# Interface mutations in a nanobody against a Rop-like protein

The target was a Rop-like family nitrogen fixation protein from Mesorhizobium.

Target sequence: MSNLDEMGKKVRKLQLRAAIAKTNLRDLAEDLPVNWTEIEEVAEKTHAVYAELDGAKRELAAMKNSR

Starting nanobody, numbered sequentially along the chain: EVQLVESGGGLVQAGGSLRLSCAASGFTVRSYAVGWYRQAPGKQRVVVASIFDGGITDYPDSVKGRFTISRDNAKNTVYLQMNSLKPEDTAVYYCAKIRLRNDRYTHWGQGTQVTVSS

The predicted pose of the binder on its target:
């Protein structure tokens, strides 16, 4: 991503994916003990999307500051 | 107990606008995913707007740019602003507290009819 506009779009898409992952994690927690065997997988997927979002946000901030 | 009450439907000419309201009780709209769905006669119920925790929204291409979901956390109410309405938008519109796991636990309102005349 060399374009500031493209990075902004990436961050917005990741924000949606993160919001969906967060909702799924909350739903799993509310269902416990049902589906307790899914905890590690759902947590791992949620962590991965938030890690990707955090990286994209840092990159976007760096692009804005270097201008 | 979760309850959702839709209002604001009616008859409108093509090109017109309507604002739907969804008064929620039994949960806080700020903290949960809430969506608007519609069901045309003989069709499956489909999502037309979602709002997630943090205010993140999503729309299918068929309504993107025309429909806007929003919420008023103080009134515990979710809205759907529908602009540039087309006859194919005619449907019963439902508000829902969305469950991404086990769809059968999604809580639905009773629906409000929207009819767009050509």

All structures and mutation effects were computed, and none was measured in an experiment.

## CDR3 and the surface around target D27

The binder mutant R99S scored below the starting design. R99 had rested against target D27 and formed salt bridges with target D27 and D31, whereas the short, neutral serine only grazed D27. The lost charge pairing probably explained the decline.

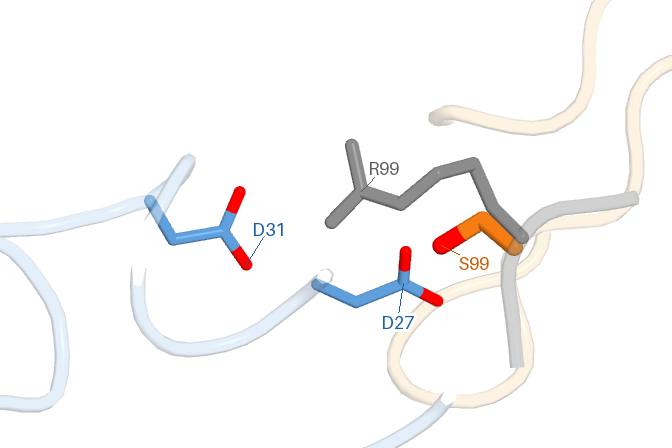
R99S near target D27 and D31, with the old side chain in gray, the new one in orange and target residues in blue. Dashes in these pictures mark polar contacts in a single prediction; a bond that most other predictions lack is treated as absent in the text.

L100Y ranked higher than the start and became the working design. Tyrosine kept leucine's packing on target I20 and T23 and its backbone hydrogen bond to D27, but not its contact with N24. Elsewhere, binder Y105 reached target D31 and binder I56 left target A19. These exchanges did not clearly explain the gain.

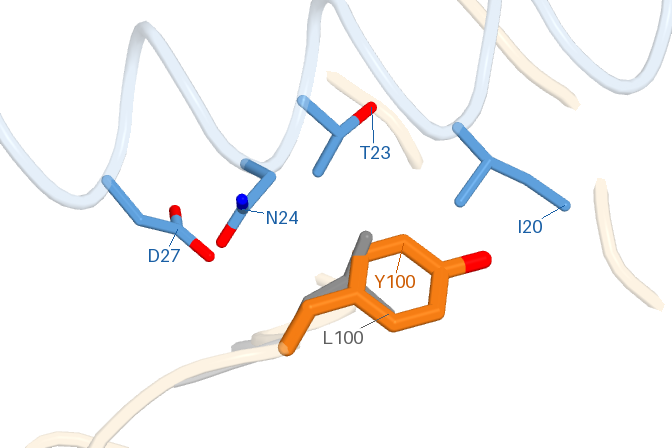
L100Y beside target I20, T23, N24 and D27.

## Aromatic and charged contacts across the loops

With Y32I and R101F together, predicted affinity fell. Isoleucine lost tyrosine's contacts with target R26 and E30. Phenylalanine lay against target N35, E38 and V42, but could not reproduce arginine's salt bridge to E38 or hydrogen bond to N24. Binder Y100 also lost its hold on target T23 and D27, and new salt bridges from binder K97 apparently did not compensate.

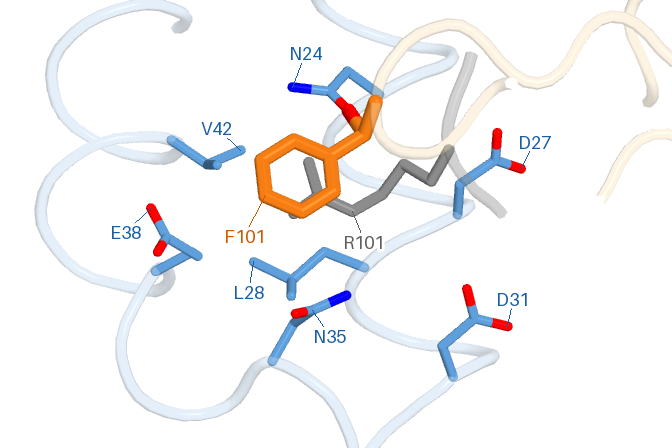
R101F among target N24, D27, L28, N35, E38 and V42.

The D53Y and Y105A mutant scored far below the working design. Binder D53 had formed a salt bridge with target K22, and binder Y105 had touched target D31. The mutant could not be placed reliably on the target, so its contacts and the share of each mutation remained unknown.

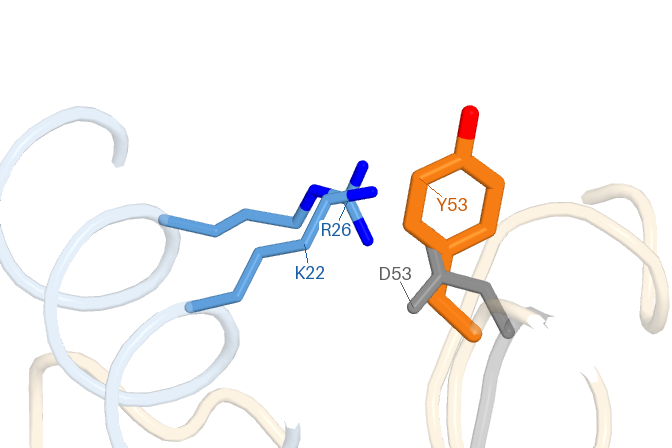
D53Y near target K22 and R26, with the mutant laid onto the earlier design's pose.

R101N was predicted to bind more weakly than the working design. Asparagine preserved the hydrogen bond to target N24 but gave up the packing on D27 and L28 and the salt bridge with E38. This suggested that arginine's length and charge mattered beyond its ability to donate a hydrogen bond.

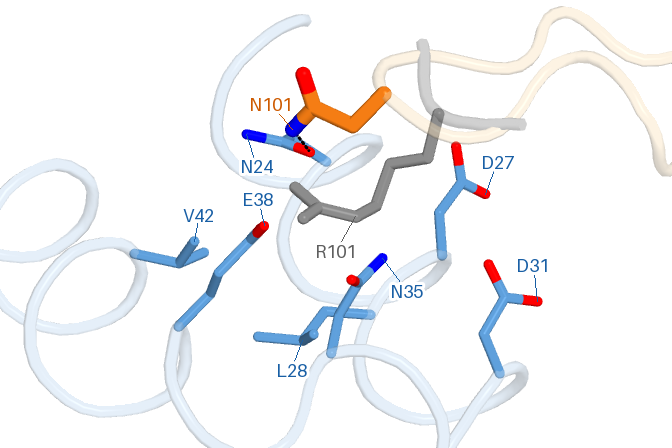
R101N with target N24, D27, L28 and E38.

## The helix face around target T23 and R26

Predicted affinity rose with A33L and Y100L, and both were carried forward. Leucine at binder position 33 packed against target T23, which alanine had scarcely reached, while L100 made the same contacts as tyrosine. Binder R99 and N102 gained hydrogen bonds to the target's D27 backbone and to D31, respectively. Because Y100L restored the starting residue, A33L alone accounted for the advantage over the start, plausibly by filling space beside T23.

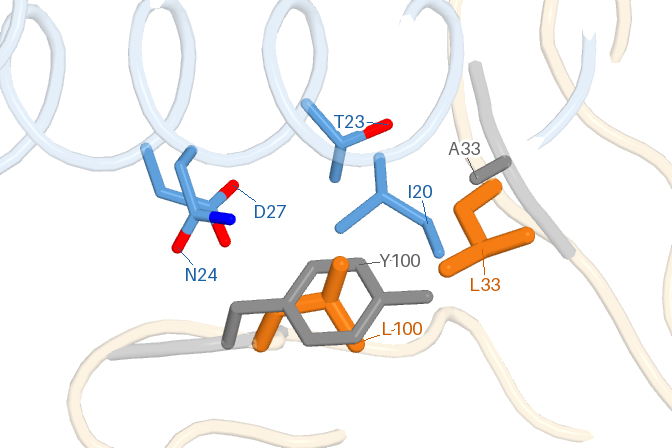
Y100L and A33L facing target I20, T23, N24 and D27.

The combination of Y32D and D53G ranked lower than this new working design. Binder Y32 had packed on target R26 and E30 and hydrogen-bonded to the latter. Aspartate paired with R26 instead, but brought a negative charge close to E30. Glycine lost the salt bridges from binder D53 to target K22 and R26, so either mutation could have contributed.

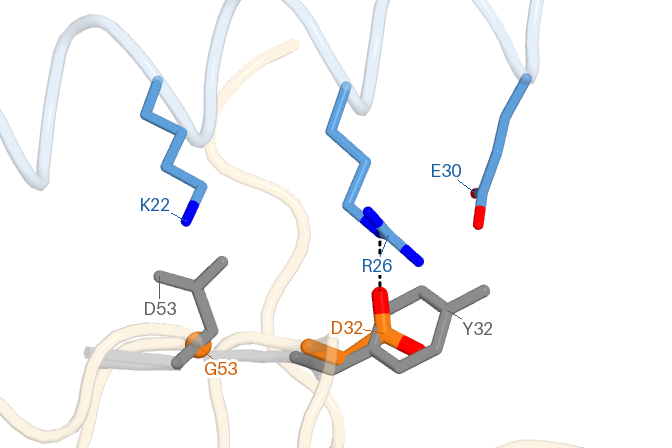
Y32D and D53G near target K22, R26 and E30.

## The nonpolar patch around target I20 and its borders

R99T with L100F caused a large fall in predicted affinity. Threonine still touched target D27 but lacked arginine's salt bridges to D27 and D31, and neighboring binder residues R101 and N102 lost hydrogen bonds to the same pair. Phenylalanine retained leucine's contacts and added target N24. The lost charge was therefore the likelier cause, although the mutations were not separated.

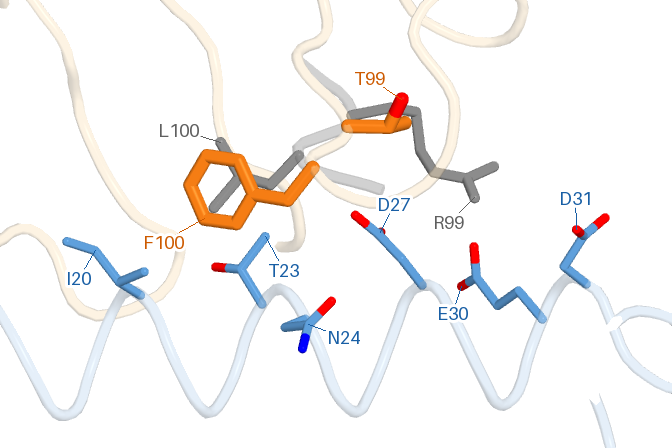
L100F and R99T along target I20, T23, N24, D27, E30 and D31.

The mutant carrying Y32H and F52H ranked far lower than the working design. Binder H32 kept the contact with target R26 and the hydrogen bond to E30, but no longer packed on E30. Binder F52 had covered target L16, A19 and I20, and histidine fell short of I20. A smaller, more polar ring probably suited this nonpolar patch poorly, though both changes may have mattered.

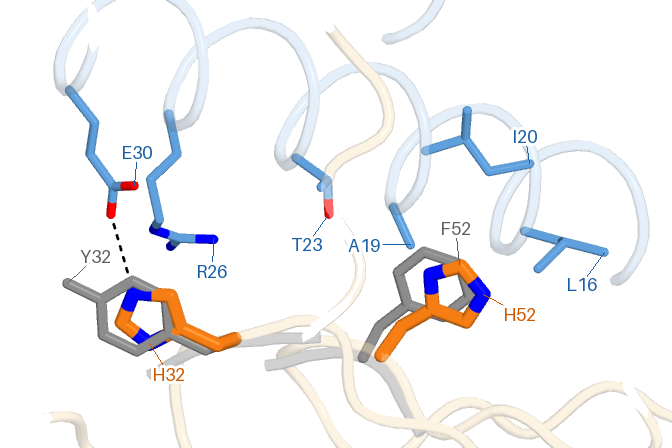
F52H and Y32H with target L16, A19, I20, R26 and E30.

Together, I56Y and L100E were predicted to make the nanobody bind much more weakly. Tyrosine kept isoleucine's contact with target Q15 but lost L16. Glutamate kept leucine's contacts with target T23 and D27 but lost I20. Each mutation thus gave up nonpolar packing, and a carboxylate near target D27 may have added repulsion.

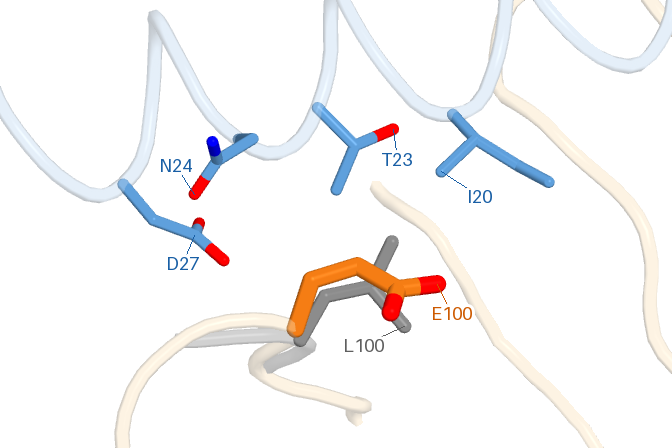
L100E beside target I20, T23, N24 and D27.

## The acidic cluster and the interface rim

R99S paired with D103P scored below the working design. Serine again lost the salt bridges to target D27 and D31, and the backbone hydrogen bond from binder R101 to D27 disappeared. Binder position 103 made no lasting target contact as either aspartate or proline. The result resembled R99S alone and left the effect of proline unresolved.

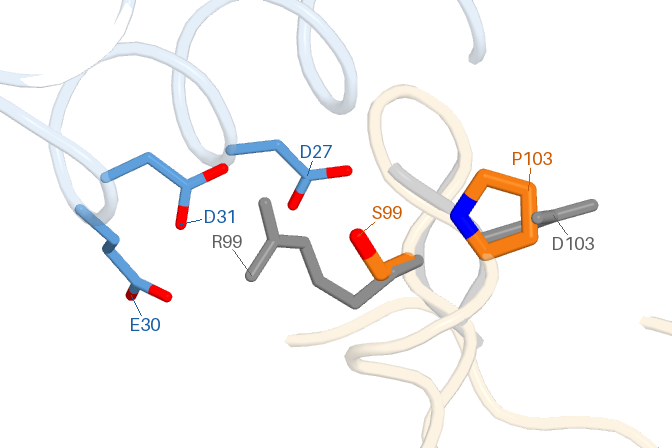
R99S and D103P with target D27, E30 and D31.

Predicted affinity fell when I56V was combined with R99S. Valine touched target L16 and A19, where isoleucine had touched Q15 and L16, and binder L100 lost contact with target I20. Serine once more removed the salt bridges to target D27 and D31. Since R99S had been unfavorable by itself, this mutant revealed little about valine.

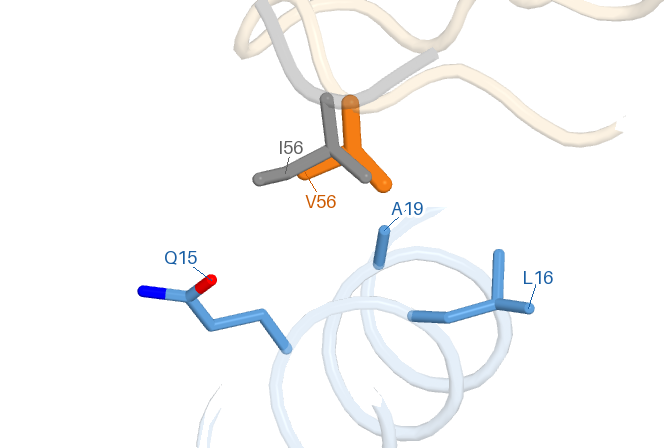
I56V next to target Q15, L16 and A19.

The S31L and Y105L mutant ranked far lower than the working design. Binder S31 had hydrogen-bonded to target R26 through its backbone, while binder Y105 had only brushed target D31. No dependable binding arrangement was predicted for the mutant, and those modest earlier contacts did not explain so large a drop.

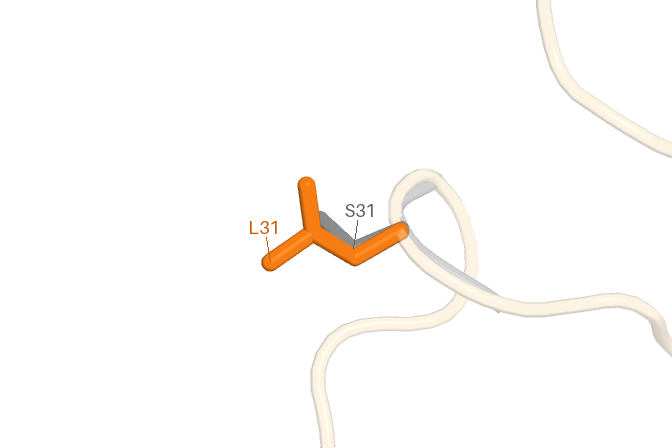
S31L laid onto the earlier design's pose, with no target residue near enough to be drawn.

With K97H and R99G, predicted affinity fell steeply. Neither lysine nor histidine at binder position 97 held a steady target contact. Glycine lost arginine's salt bridges to target D27 and D31, and hydrogen bonds from binder R101 and N102 to that pair also vanished. Glycine may additionally have loosened CDR3, but an indirect effect of K97H could not be excluded.

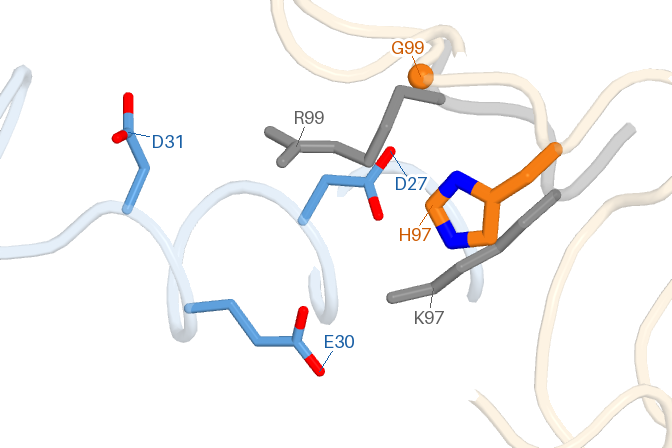
R99G and K97H near target D27, E30 and D31.

The R30S and I56V mutant was predicted to bind more tightly and became the working design. Binder position 30 had no stable target contact before or after, and valine packed on target Q15 and L16 as isoleucine had. Binder S31 lost its backbone hydrogen bond to target R26. The contacts did not account for the gain, and neither mutation could be credited alone.

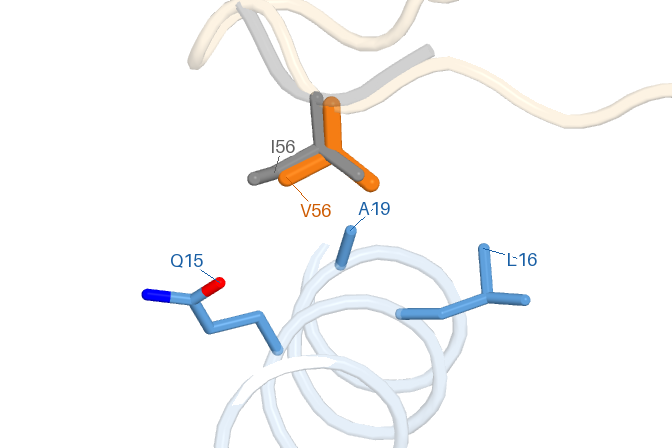
I56V with target Q15, L16 and A19.

## Salt bridges from CDR2 and CDR3

D53G alone scored below the updated working design. Aspartate had packed on target K22 and paired with both K22 and R26, whereas glycine made no persistent contact. Binder S31 regained its hydrogen bond to target R26, evidently without making up the difference. This single mutation supported the value of an acidic side chain facing the basic pair.

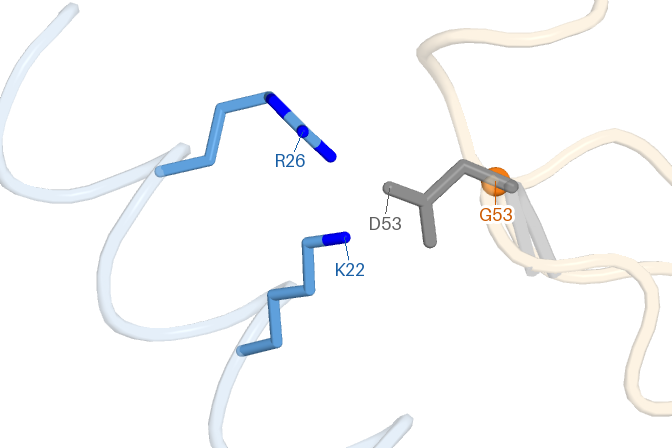
D53G opposite target K22 and R26.

R99Y combined with R101Q ranked far lower than the working design. Tyrosine still lay against target D27, and glutamine against D27 and L28. However, the salt bridges from binder R99 to target D27, E30 and D31 were gone, as was that from binder R101 to target E38. Packing without positive charge appeared insufficient on this acidic surface.

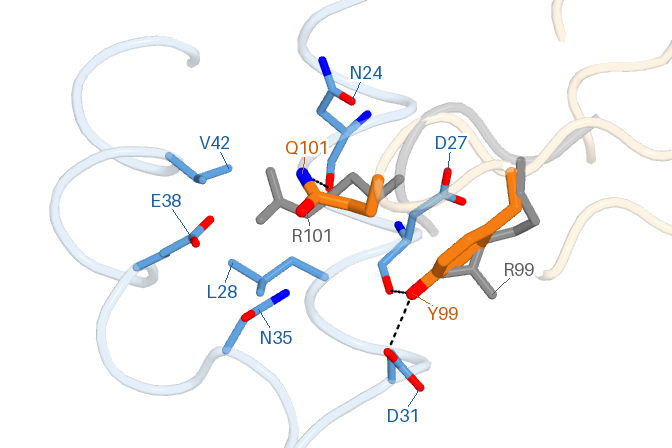
R101Q and R99Y among target N24, D27, L28, D31 and E38.

## The complete interface

The best design carried R30S, A33L and I56V. It scored far above the start, and its interface was predicted with confidence.

Final nanobody: EVQLVESGGGLVQAGGSLRLSCAASGFTVSSYLVGWYRQAPGKQRVVVASIFDGGVTDYPDSVKGRFTISRDNAKNTVYLQMNSLKPEDTAVYYCAKIRLRNDRYTHWGQGTQVTVSS

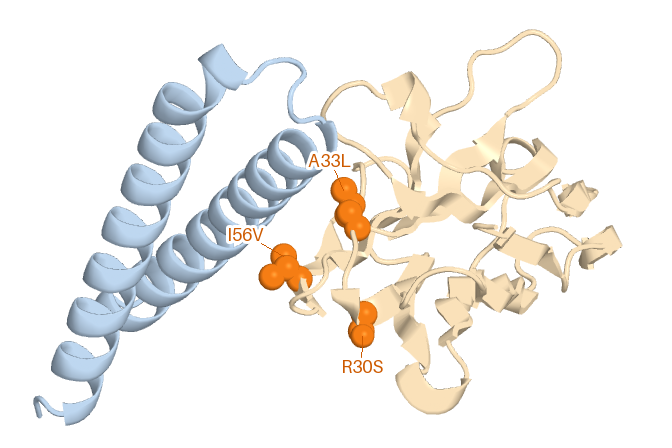
The final complex, with the target in pale blue, the binder in pale orange and side chains that differ from the start as orange spheres.

The predictions favored a binder that matched the target's charges and covered its nonpolar patch. Long, positive side chains at binder R99 and R101 suited target D27, E30, D31 and E38, while acidic binder D53 suited target K22 and R26. Single mutants supported all three positions.

Nonpolar packing came from binder F52 on target L16, A19 and I20, binder L33 on target T23, and binder L100 on target I20 and T23. Tyrosine ranked higher than leucine at position 100 alongside A33, but was not tested with L33. Support for F52, for Y32 against target R26 and for a compact aliphatic residue at binder position 56 came only from double mutants.

The predictions disfavored neutral replacements at binder positions 53, 99 and 101. With less certainty, they also weighed against polar or acidic side chains facing target I20, an acid beside target E30, and replacing binder Y105, which was changed only in mutants that could not be reliably placed.